# Substitutions in a nanobody against a Microbacterium testaceum anaerobic dehydrogenase

The nanobody covers a surface that runs from aromatic and aliphatic side chains on the target's strands, across adjoining loops and an exposed stretch of strand backbone, to a largely nonpolar helical patch. The target is an anaerobic dehydrogenase, typically selenocysteine-containing, from Microbacterium testaceum, and the sequence may be a single domain of it. All structures here are predicted, and each effect comes from a computed assessment of the interface, not a measurement.

Target sequence: MAAGKKRKGKRVDVEFKNTALTDALQTQDMAAIAFALRHGPTVVPLMRAGDADNPLDMGEVWTYRDPNTGQLALLLFSDAAHKPATLPPHIALQSPQWLRTFLGMHEEELTTVFIDIAGPHPIQASPADLIAALDA

Starting nanobody: QVQLVESGGGLVQPGGSLRLSCAASGFTFSIALMSWVRQAPGEGFEWVSSIFPGGFTIDGDSAKGRFTTSRDDAKNTLYLQMSNLQPEDTGVYYCATFGRYSAGGSFDSWGQGTQVTVSS

Backbone model:
């Protein structure tokens, strides 16, 4: 909590890149994807600019809802620059611990997680498969 | 056996229009994320657009305002309507769907592509 207040002058979120995850997705190396998810943050789109350090509420995170089935998908990006302009401009860099907790809390609501859908190397996963990757 | 077959490419003049189609089989199309990706001669792949199950689209910078991605789940077909084409749009256009993360591997599938050439 206290650490975030001392670094106001940096725009780290706008330029952030989890290079290990980007590279692992490009090669489709599942062990490397799991390793990158455990050891670096991911970019999470938000519904609004907020002051929550750890937004665990589904309503704070931008999710896609399929209008035909009602099923929800979480979007993650390895690179802040890869977030498409179509989505709201608000993002958070979220730790592997946040991702593990969020997926566990919302696994009955979330059907799918997509990673890097604004590029040629997206991947999708169930919350259960990502939890397993994070717990490995 | 996932199959993706693109069609509708061709030679057009600058300012022209084309409609690309992608016939899909071998998977449940209606729940799949689908994308258009292109490659200009001698260049890497450029993401054009993605379309979610249910029809929500996200467009790349090159597509915004000029290209419209749509899907017809009853026909298992993905479409790309292109307008105001310019020479920079020349390339091979691929339809793609992407596999699921699993400890056993990934199953990305791309079509063979359809050539779009924009030239006077």
């Amino acid at each position: 909590m206290a650490a975030g207040k001392k670094r106001k002058g940096k725009r780290v979120d706008v330029e952030f890149k989890n290079t290990a995850l980007t590279d692992a997705l490009q090669t489709q190396d599942m062990a490397a994807i799991a390793f990158a998810l455990r050891h670096g943050p991911t970019v999470v789109p938000l519904m609004r600019a907020g002051d929550a350090d750890n937004p665990l509420d589904m309503g704070e995170v931008w999710t896609y809802r399929d209008p035909n089935t009602g099923q929800l998908a979480l979007l993650l990006f390895s690179d802040a620059a890869h977030k498409p302009a179509t989505l709201p401009p608000h993002i958070a860099l979220q730790s592997p611990q946040w991702l593990r907790t969020f997926l566990g809390m919302h696994e009955e609501e979330l059907t799918t997680v997509f990673i890097d859908i604004a590029g040629p190397h997206p991947i999708q996963a169930s919350p259960a498969d990502l939890i397993a990757a994070l717990d490995a | 056996q996932v199959q993706l077959v693109e069609s509708g490419g061709g030679l057009v003049q600058p300012g022209g229009s084309l409609r690309l189609s992608c016939a899909a089989s071998g998977f449940t199309f209606s729940i799949a994320l689908m994308s258009w990706v292109r490659q200009a001669p001698g260049e890497g792949f450029e993401w054009v657009s993605s379309i979610f199950p249910g029809g929500f689209t996200i467009d790349g910078d090159s597509a915004k305002g000029r290209f419209t991605t749509s899907r017809d789940d009853a026909k298992n077909t993905l479409y790309l309507q292109m307008s105001n084409l310019q020479p920079e749009d020349t390339g091979v256009y691929y339809c793609a769907t992407f596999g699921r993360y699993s400890a056993g591997g990934s199953f990305d599938s791309w079509g063979q592509g359809t050539q779009v050439t924009v030239s006077s």

Residues are numbered sequentially along each chain, not by an antibody scheme. At the start, CDR1 and CDR2 lie over target Y64, F114 and I117, the framework meets target A118 to P120, and CDR3 passes target Q124 to reach the helices. Each round alters the working design, the best found up to that point, and is compared with it.

Round 1. L33M in CDR1 makes the modelled interaction stronger and is carried forward. Methionine rests against target F114 and I117 just as leucine does, while binder Y101 gains a contact with target L130. The flexible, unbranched chain may fit more easily, but the contacts at position 33 do not explain the gain.

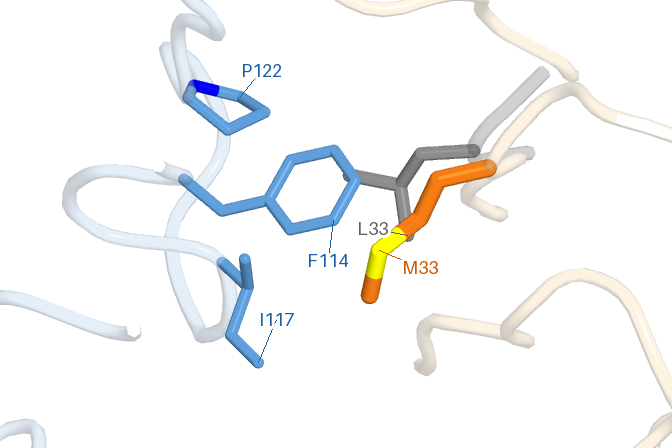
L33M beside target F114, I117 and P122, with the old side chain in gray, the new one in orange and target residues in blue. Dashes in these pictures mark polar contacts in a single prediction; a bond that most other predictions lack is treated as absent in the text.

Round 2. With F52R/G54K/F56K in CDR2, the modelled interaction gets far weaker, and the set is dropped. Beforehand, binder F52 lies against target Y64, L75, F114 and I117, binder F56 meets target W62, Y64 and T86, and binder G54 only skims the surface. The variant has no reliably predicted placement. Added positive charge probably suits this mostly nonpolar patch poorly, though no single substitution can be blamed.

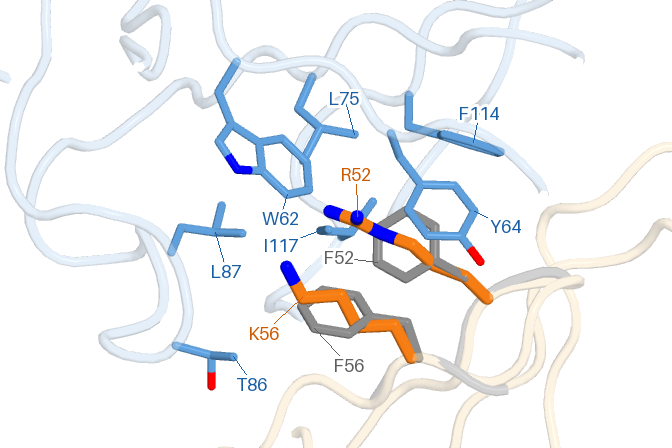
F52R and F56K laid onto the earlier pose, near target W62, Y64, L75, F114 and I117.

Round 3. Y101R in CDR3 leaves the modelled interaction about the same, so tyrosine stays. It spreads over the target's helical patch, including M30, I33, A34 and A133, and its backbone pairs with that of target Q124. Arginine merely grazes Q124. The nanobody shifts, losing its hydrogen bonds to the target I117 backbone, and binder G105 takes over the pairing with Q124, which may offset part of the loss.

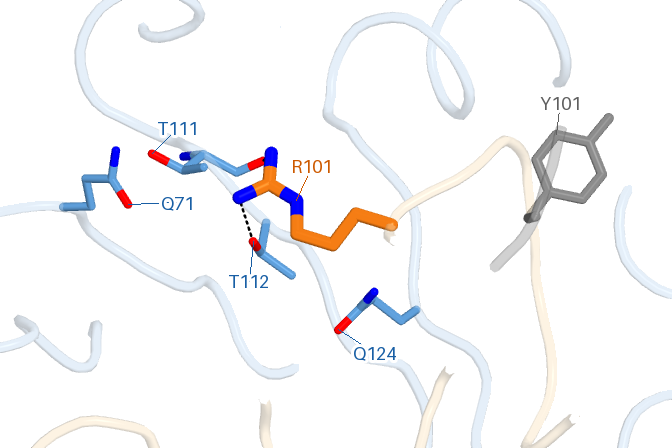
Y101R near target Q71, T111, T112 and Q124, with the old binder laid onto the new pose.

Round 4. G105F/S106L/D108P in CDR3 gives a stronger modelled interaction and enters the working design. Where glycine hardly reaches target M30, F105 contacts target M30, I33, L37 and I123. L106 replaces a marginal serine, lying against target Q124 and pairing with its backbone. P108 trades aspartate's hydrogen bonds to target Q28 for contact with target P122. The pose shifts, and binder R100 and Y101 now hydrogen-bond to target Q28 and D129, respectively. The new nonpolar packing plausibly helps, but this round does not separate the substitutions.

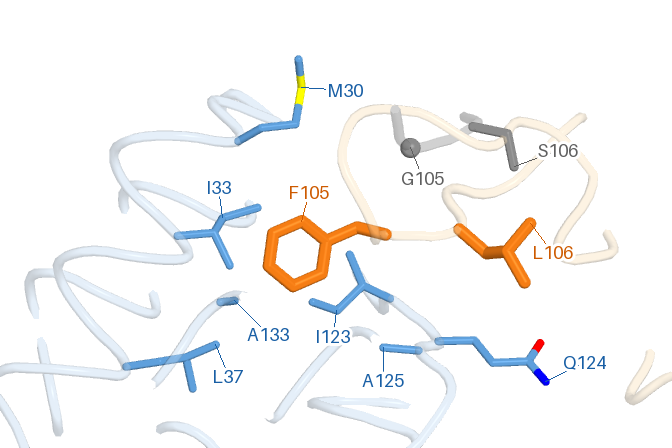
G105F and S106L near target M30, I33, L37, I123 and Q124, with the old binder laid onto the new pose.

Round 5. After I58L in CDR2, the modelled interaction is essentially unchanged, and isoleucine is retained. Isoleucine touches target T86 and I117, whereas leucine leans toward P84, T86 and L87 in a target loop. The exchange between these similar side chains appears to be an even one.

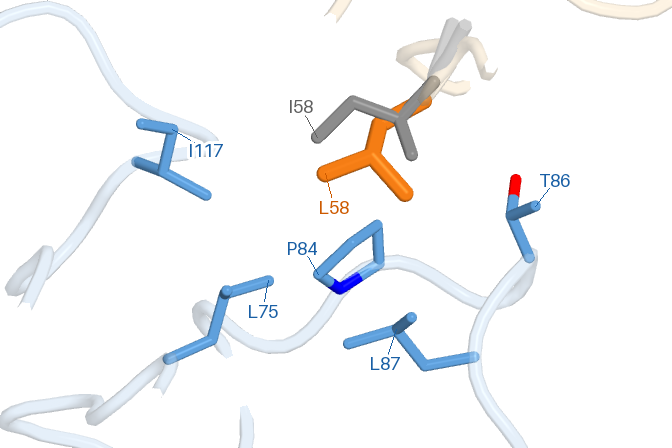
I58L among target L75, P84, T86, L87 and I117.

Round 6. I58T also makes little difference to the modelled interaction and is not adopted. The smaller, polar threonine contacts target P84 instead of T86 and I117, and binder S50 regains its hydrogen bond to the target I117 backbone. A large hydrophobic side chain seems unnecessary here.

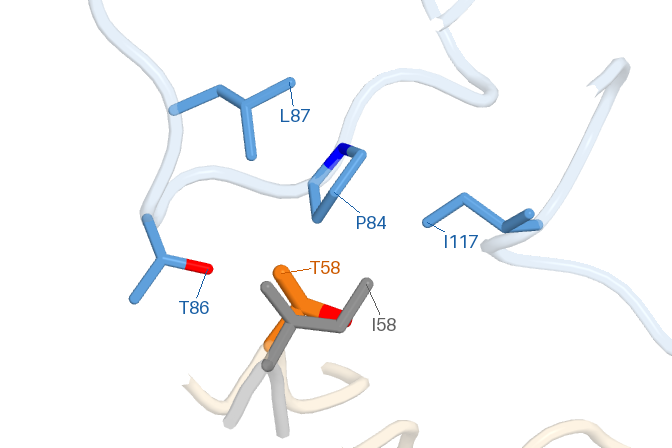
I58T beside target P84, T86, L87 and I117.

Round 7. P53L/F105L/F107V, spanning CDR2 and CDR3, makes the modelled interaction much weaker and is discarded. L53 keeps the backbone hydrogen bond to target Y64 and adds contact with target D66. L105 loses target I33 and L37, while V107 keeps target M30 but gives up Q28, I33 and I123. Thinner coverage of the helical patch is a likely cause, although a cost from P53L cannot be excluded.

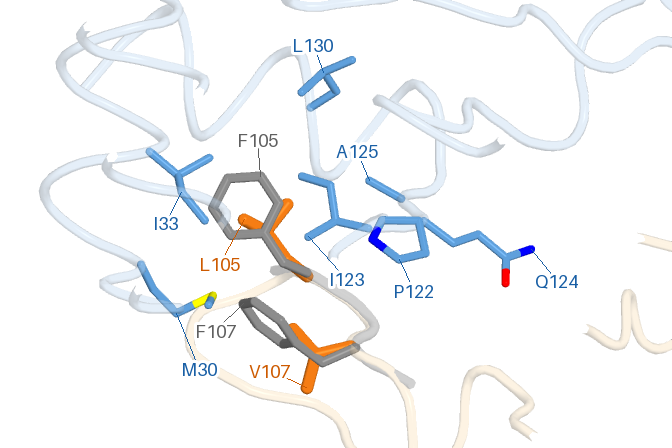
F105L and F107V with target M30, I33, P122, I123 and Q124.

Round 8. F52Y in CDR2 weakens the modelled interaction, so phenylalanine remains. Tyrosine still meets target Y64 and L75 but touches F114 in place of I117, and binder I58 also loses target I117. These modest changes do not clearly explain the result. The added hydroxyl may be hard to accommodate in a nonpolar site.

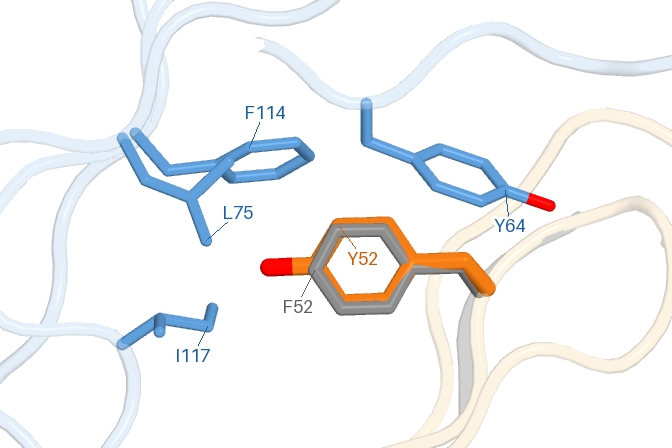
F52Y among target Y64, L75, F114 and I117.

Round 9. With F52V, the modelled interaction becomes far weaker, and the working design stands. Valine reaches only target Y64, leaving L75 and I117, and binder F56 and I58 both lose target T86. Hydrophobicity alone appears insufficient, as the short, branched side chain cannot span the space that the ring fills.

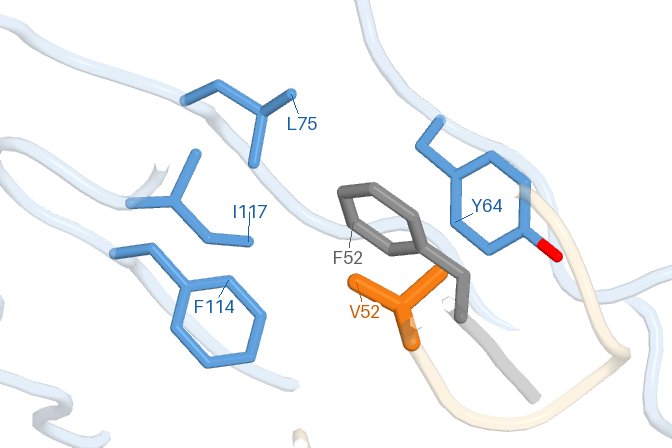
F52V with target Y64, L75, F114 and I117.

Round 10. F56L in CDR2 holds the modelled interaction about level and is not kept. Leucine preserves the contact with target Y64 but not those with W62 and T86. This suggests that the ring's further reach at position 56 adds little.

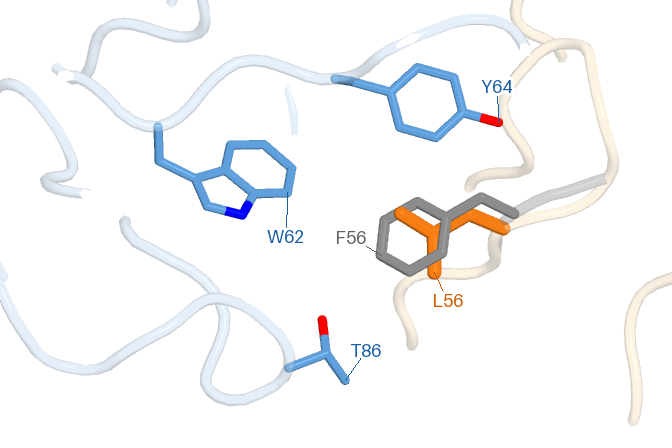
F56L beside target W62, Y64 and T86.

Round 11. F52H produces a much weaker modelled interaction and is rejected. Histidine contacts target Y64 and F114 but loses L75 and I117, and binder I58 parts from target T86 and I117. A smaller, polar ring probably matches this hydrophobic site poorly. Together with tyrosine and valine, it points to a need for both size and nonpolar character.

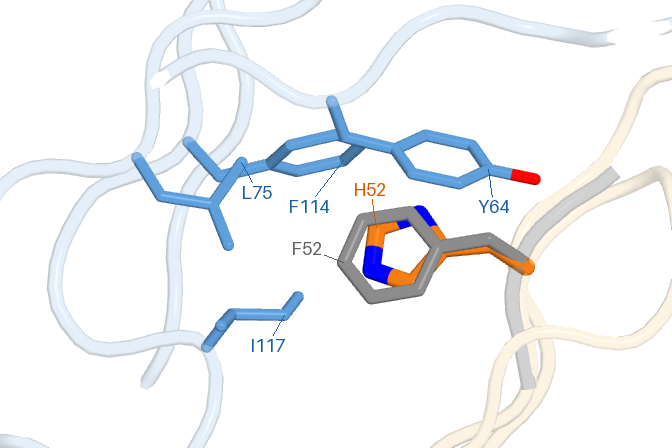
F52H among target Y64, L75, F114 and I117.

Round 12. Y101R, now in the altered CDR3, again has no appreciable effect on the modelled interaction, and tyrosine is retained. Its hydrogen bond to target D129 becomes a salt bridge with arginine. The charge pair brings no evident advantage, perhaps because its attraction is offset by the cost of removing water from both groups.

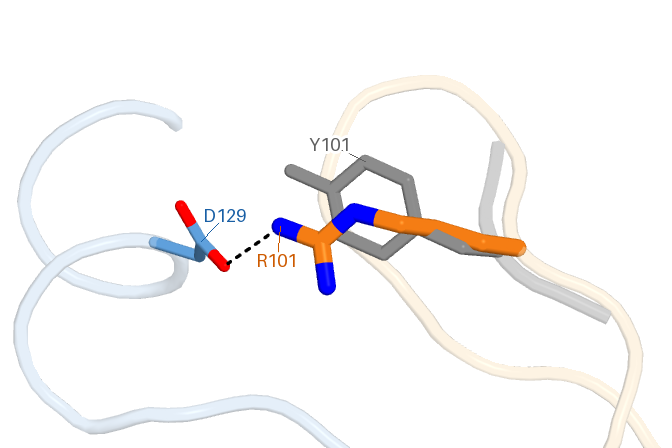
Y101R next to target D129.

Round 13. Under P53S in CDR2, the modelled interaction stays much as it is, so proline remains. Serine keeps the backbone hydrogen bond to target Y64 and adds a hydrogen bond to target D66. The new bond may merely replace bonds to water, or be balanced by the loss of proline's rigidity.

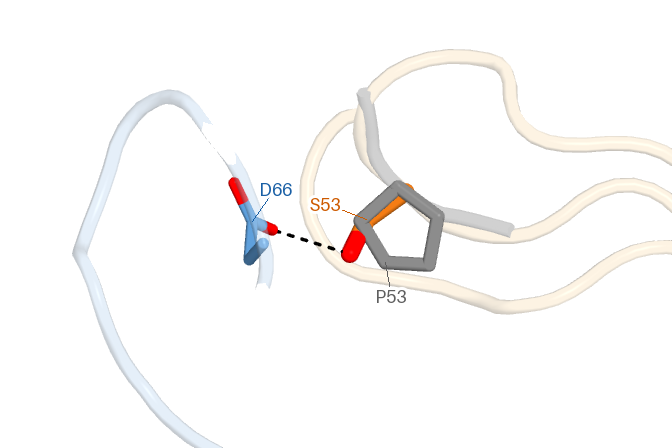
P53S next to target D66.

Round 14. I58S leaves the modelled interaction at a similar strength and is set aside. Serine gives up isoleucine's packing against target T86 and I117, instead touching P84 and hydrogen-bonding to T86. As with leucine and threonine, this target loop seems to accept either polar or nonpolar partners.

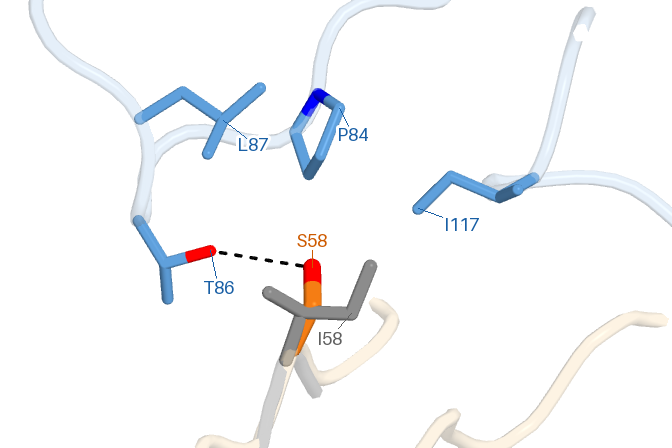
I58S with target P84, T86, L87 and I117.

Round 15. F105S in CDR3 makes the modelled interaction weaker and is not carried forward. Phenylalanine covers target M30, I33, L37 and I123, whereas serine scarcely reaches M30. Binder R100 also loses its hydrogen bond to target Q28. This single substitution isolates position 105 and supports the inference that its nonpolar bulk supplies part of the gain in round 4.

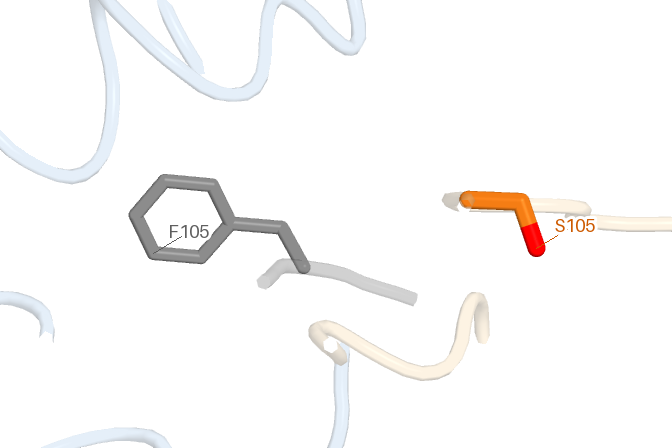
F105S with the old binder laid onto the new pose and no target residue near enough to be drawn.

Round 16. S50A in CDR2 hardly alters the modelled interaction, and serine stays. In this working design serine only brushes target I117, and alanine has no consistent target contact. Removing the hydroxyl presumably costs little because it makes no steady hydrogen bond across this interface.

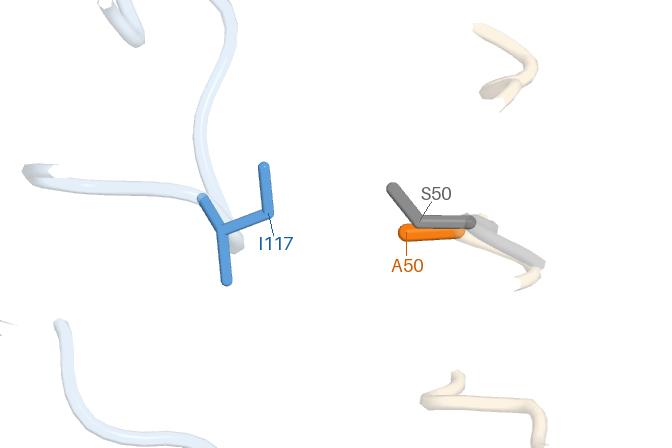
S50A near target I117.

Round 17. With M33A in CDR1, the modelled interaction gets stronger, and alanine joins the working design. It keeps the contact with target F114 and releases I117. Binder S50 now hydrogen-bonds to the target I117 backbone, binder F98 touches I117, and binder I58 reaches target A118. The small side chain may let its neighbours settle closer. Since methionine improves on leucine before the CDR3 changes, the preference may depend on shape and context as well as size.

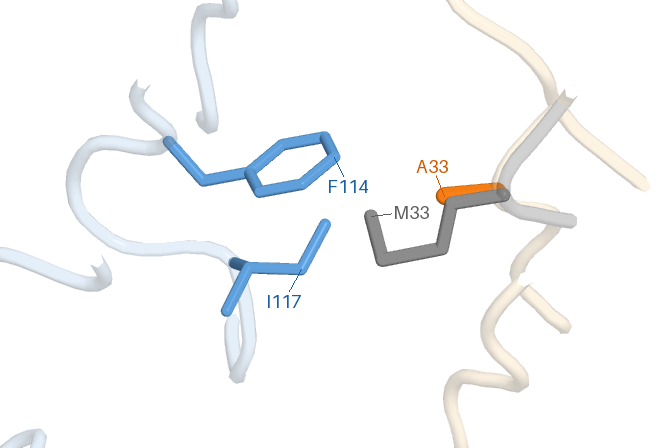
M33A beside target F114 and I117.

Round 18. Y101V/A103P/F105M in CDR3 yields a modelled interaction of about equal strength, leaving the working design as it is. V101 loses the hydrogen bond to target D129, though the backbone of binder G104 forms one instead. P103 loses alanine's contact with target M30. M105 keeps target M30 and exchanges I33, L37 and I123 for A125 and A133. Methionine may stand in for the ring, but opposing effects could be hidden within the set.

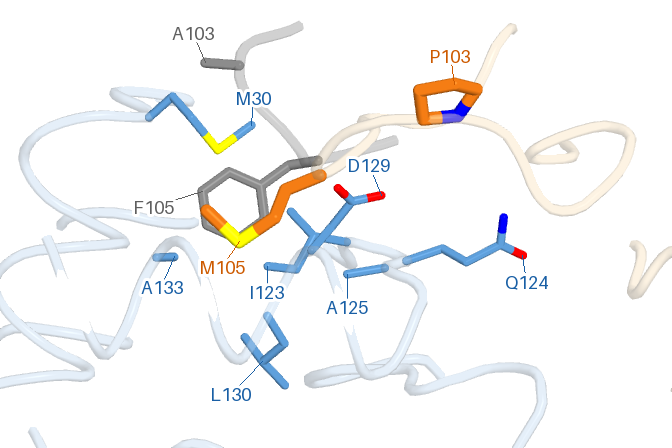
F105M and A103P near target M30, I123, A125, D129 and A133.

The best design overall is the working design from round 17. It carries L33A/G105F/S106L/D108P relative to the start, its modelled interaction is far stronger, and its interface is predicted with confidence.

Final nanobody: QVQLVESGGGLVQPGGSLRLSCAASGFTFSIAAMSWVRQAPGEGFEWVSSIFPGGFTIDGDSAKGRFTTSRDDAKNTLYLQMSNLQPEDTGVYYCATFGRYSAGFLFPSWGQGTQVTVSS

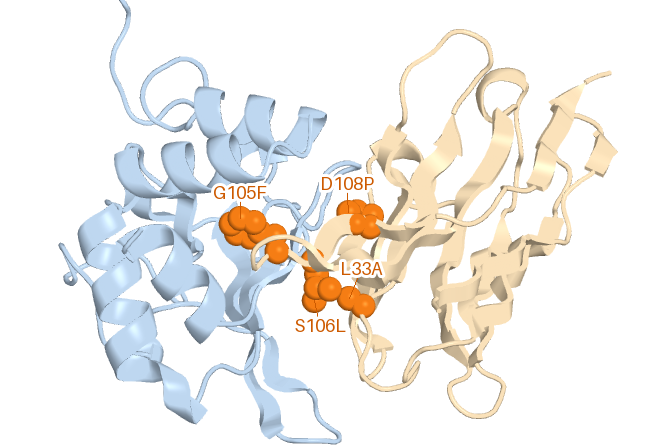
The whole final complex, with the target in pale blue, the binder in pale orange and side chains that differ from the start as orange spheres.

The predictions favor a binder that fills two nonpolar regions of this target. The site formed by target Y64, L75, F114 and I117 prefers phenylalanine at binder position 52. The patch around target M30, I33 and I123 favors a large hydrophobic side chain at binder position 105 and probably at 107, which is changed only in combination. Between these regions, the best design has binder F98 against target F114, I117 and P122 to Q124, binder L106 paired with the target Q124 backbone, and binder P108 against target P122. In that setting, alanine is preferred to methionine at binder position 33.

Binder positions 50, 53, 56, 58 and 101 tolerate the single substitutions tried, and a new hydrogen bond or salt bridge at 53, 58 or 101 brings no predicted gain. The predictions argue against making position 52 smaller or more polar, placing a small polar residue at 105, trimming the rings at 105 and 107 alongside P53L, and clustering positive charges on the face of CDR2 that meets the target.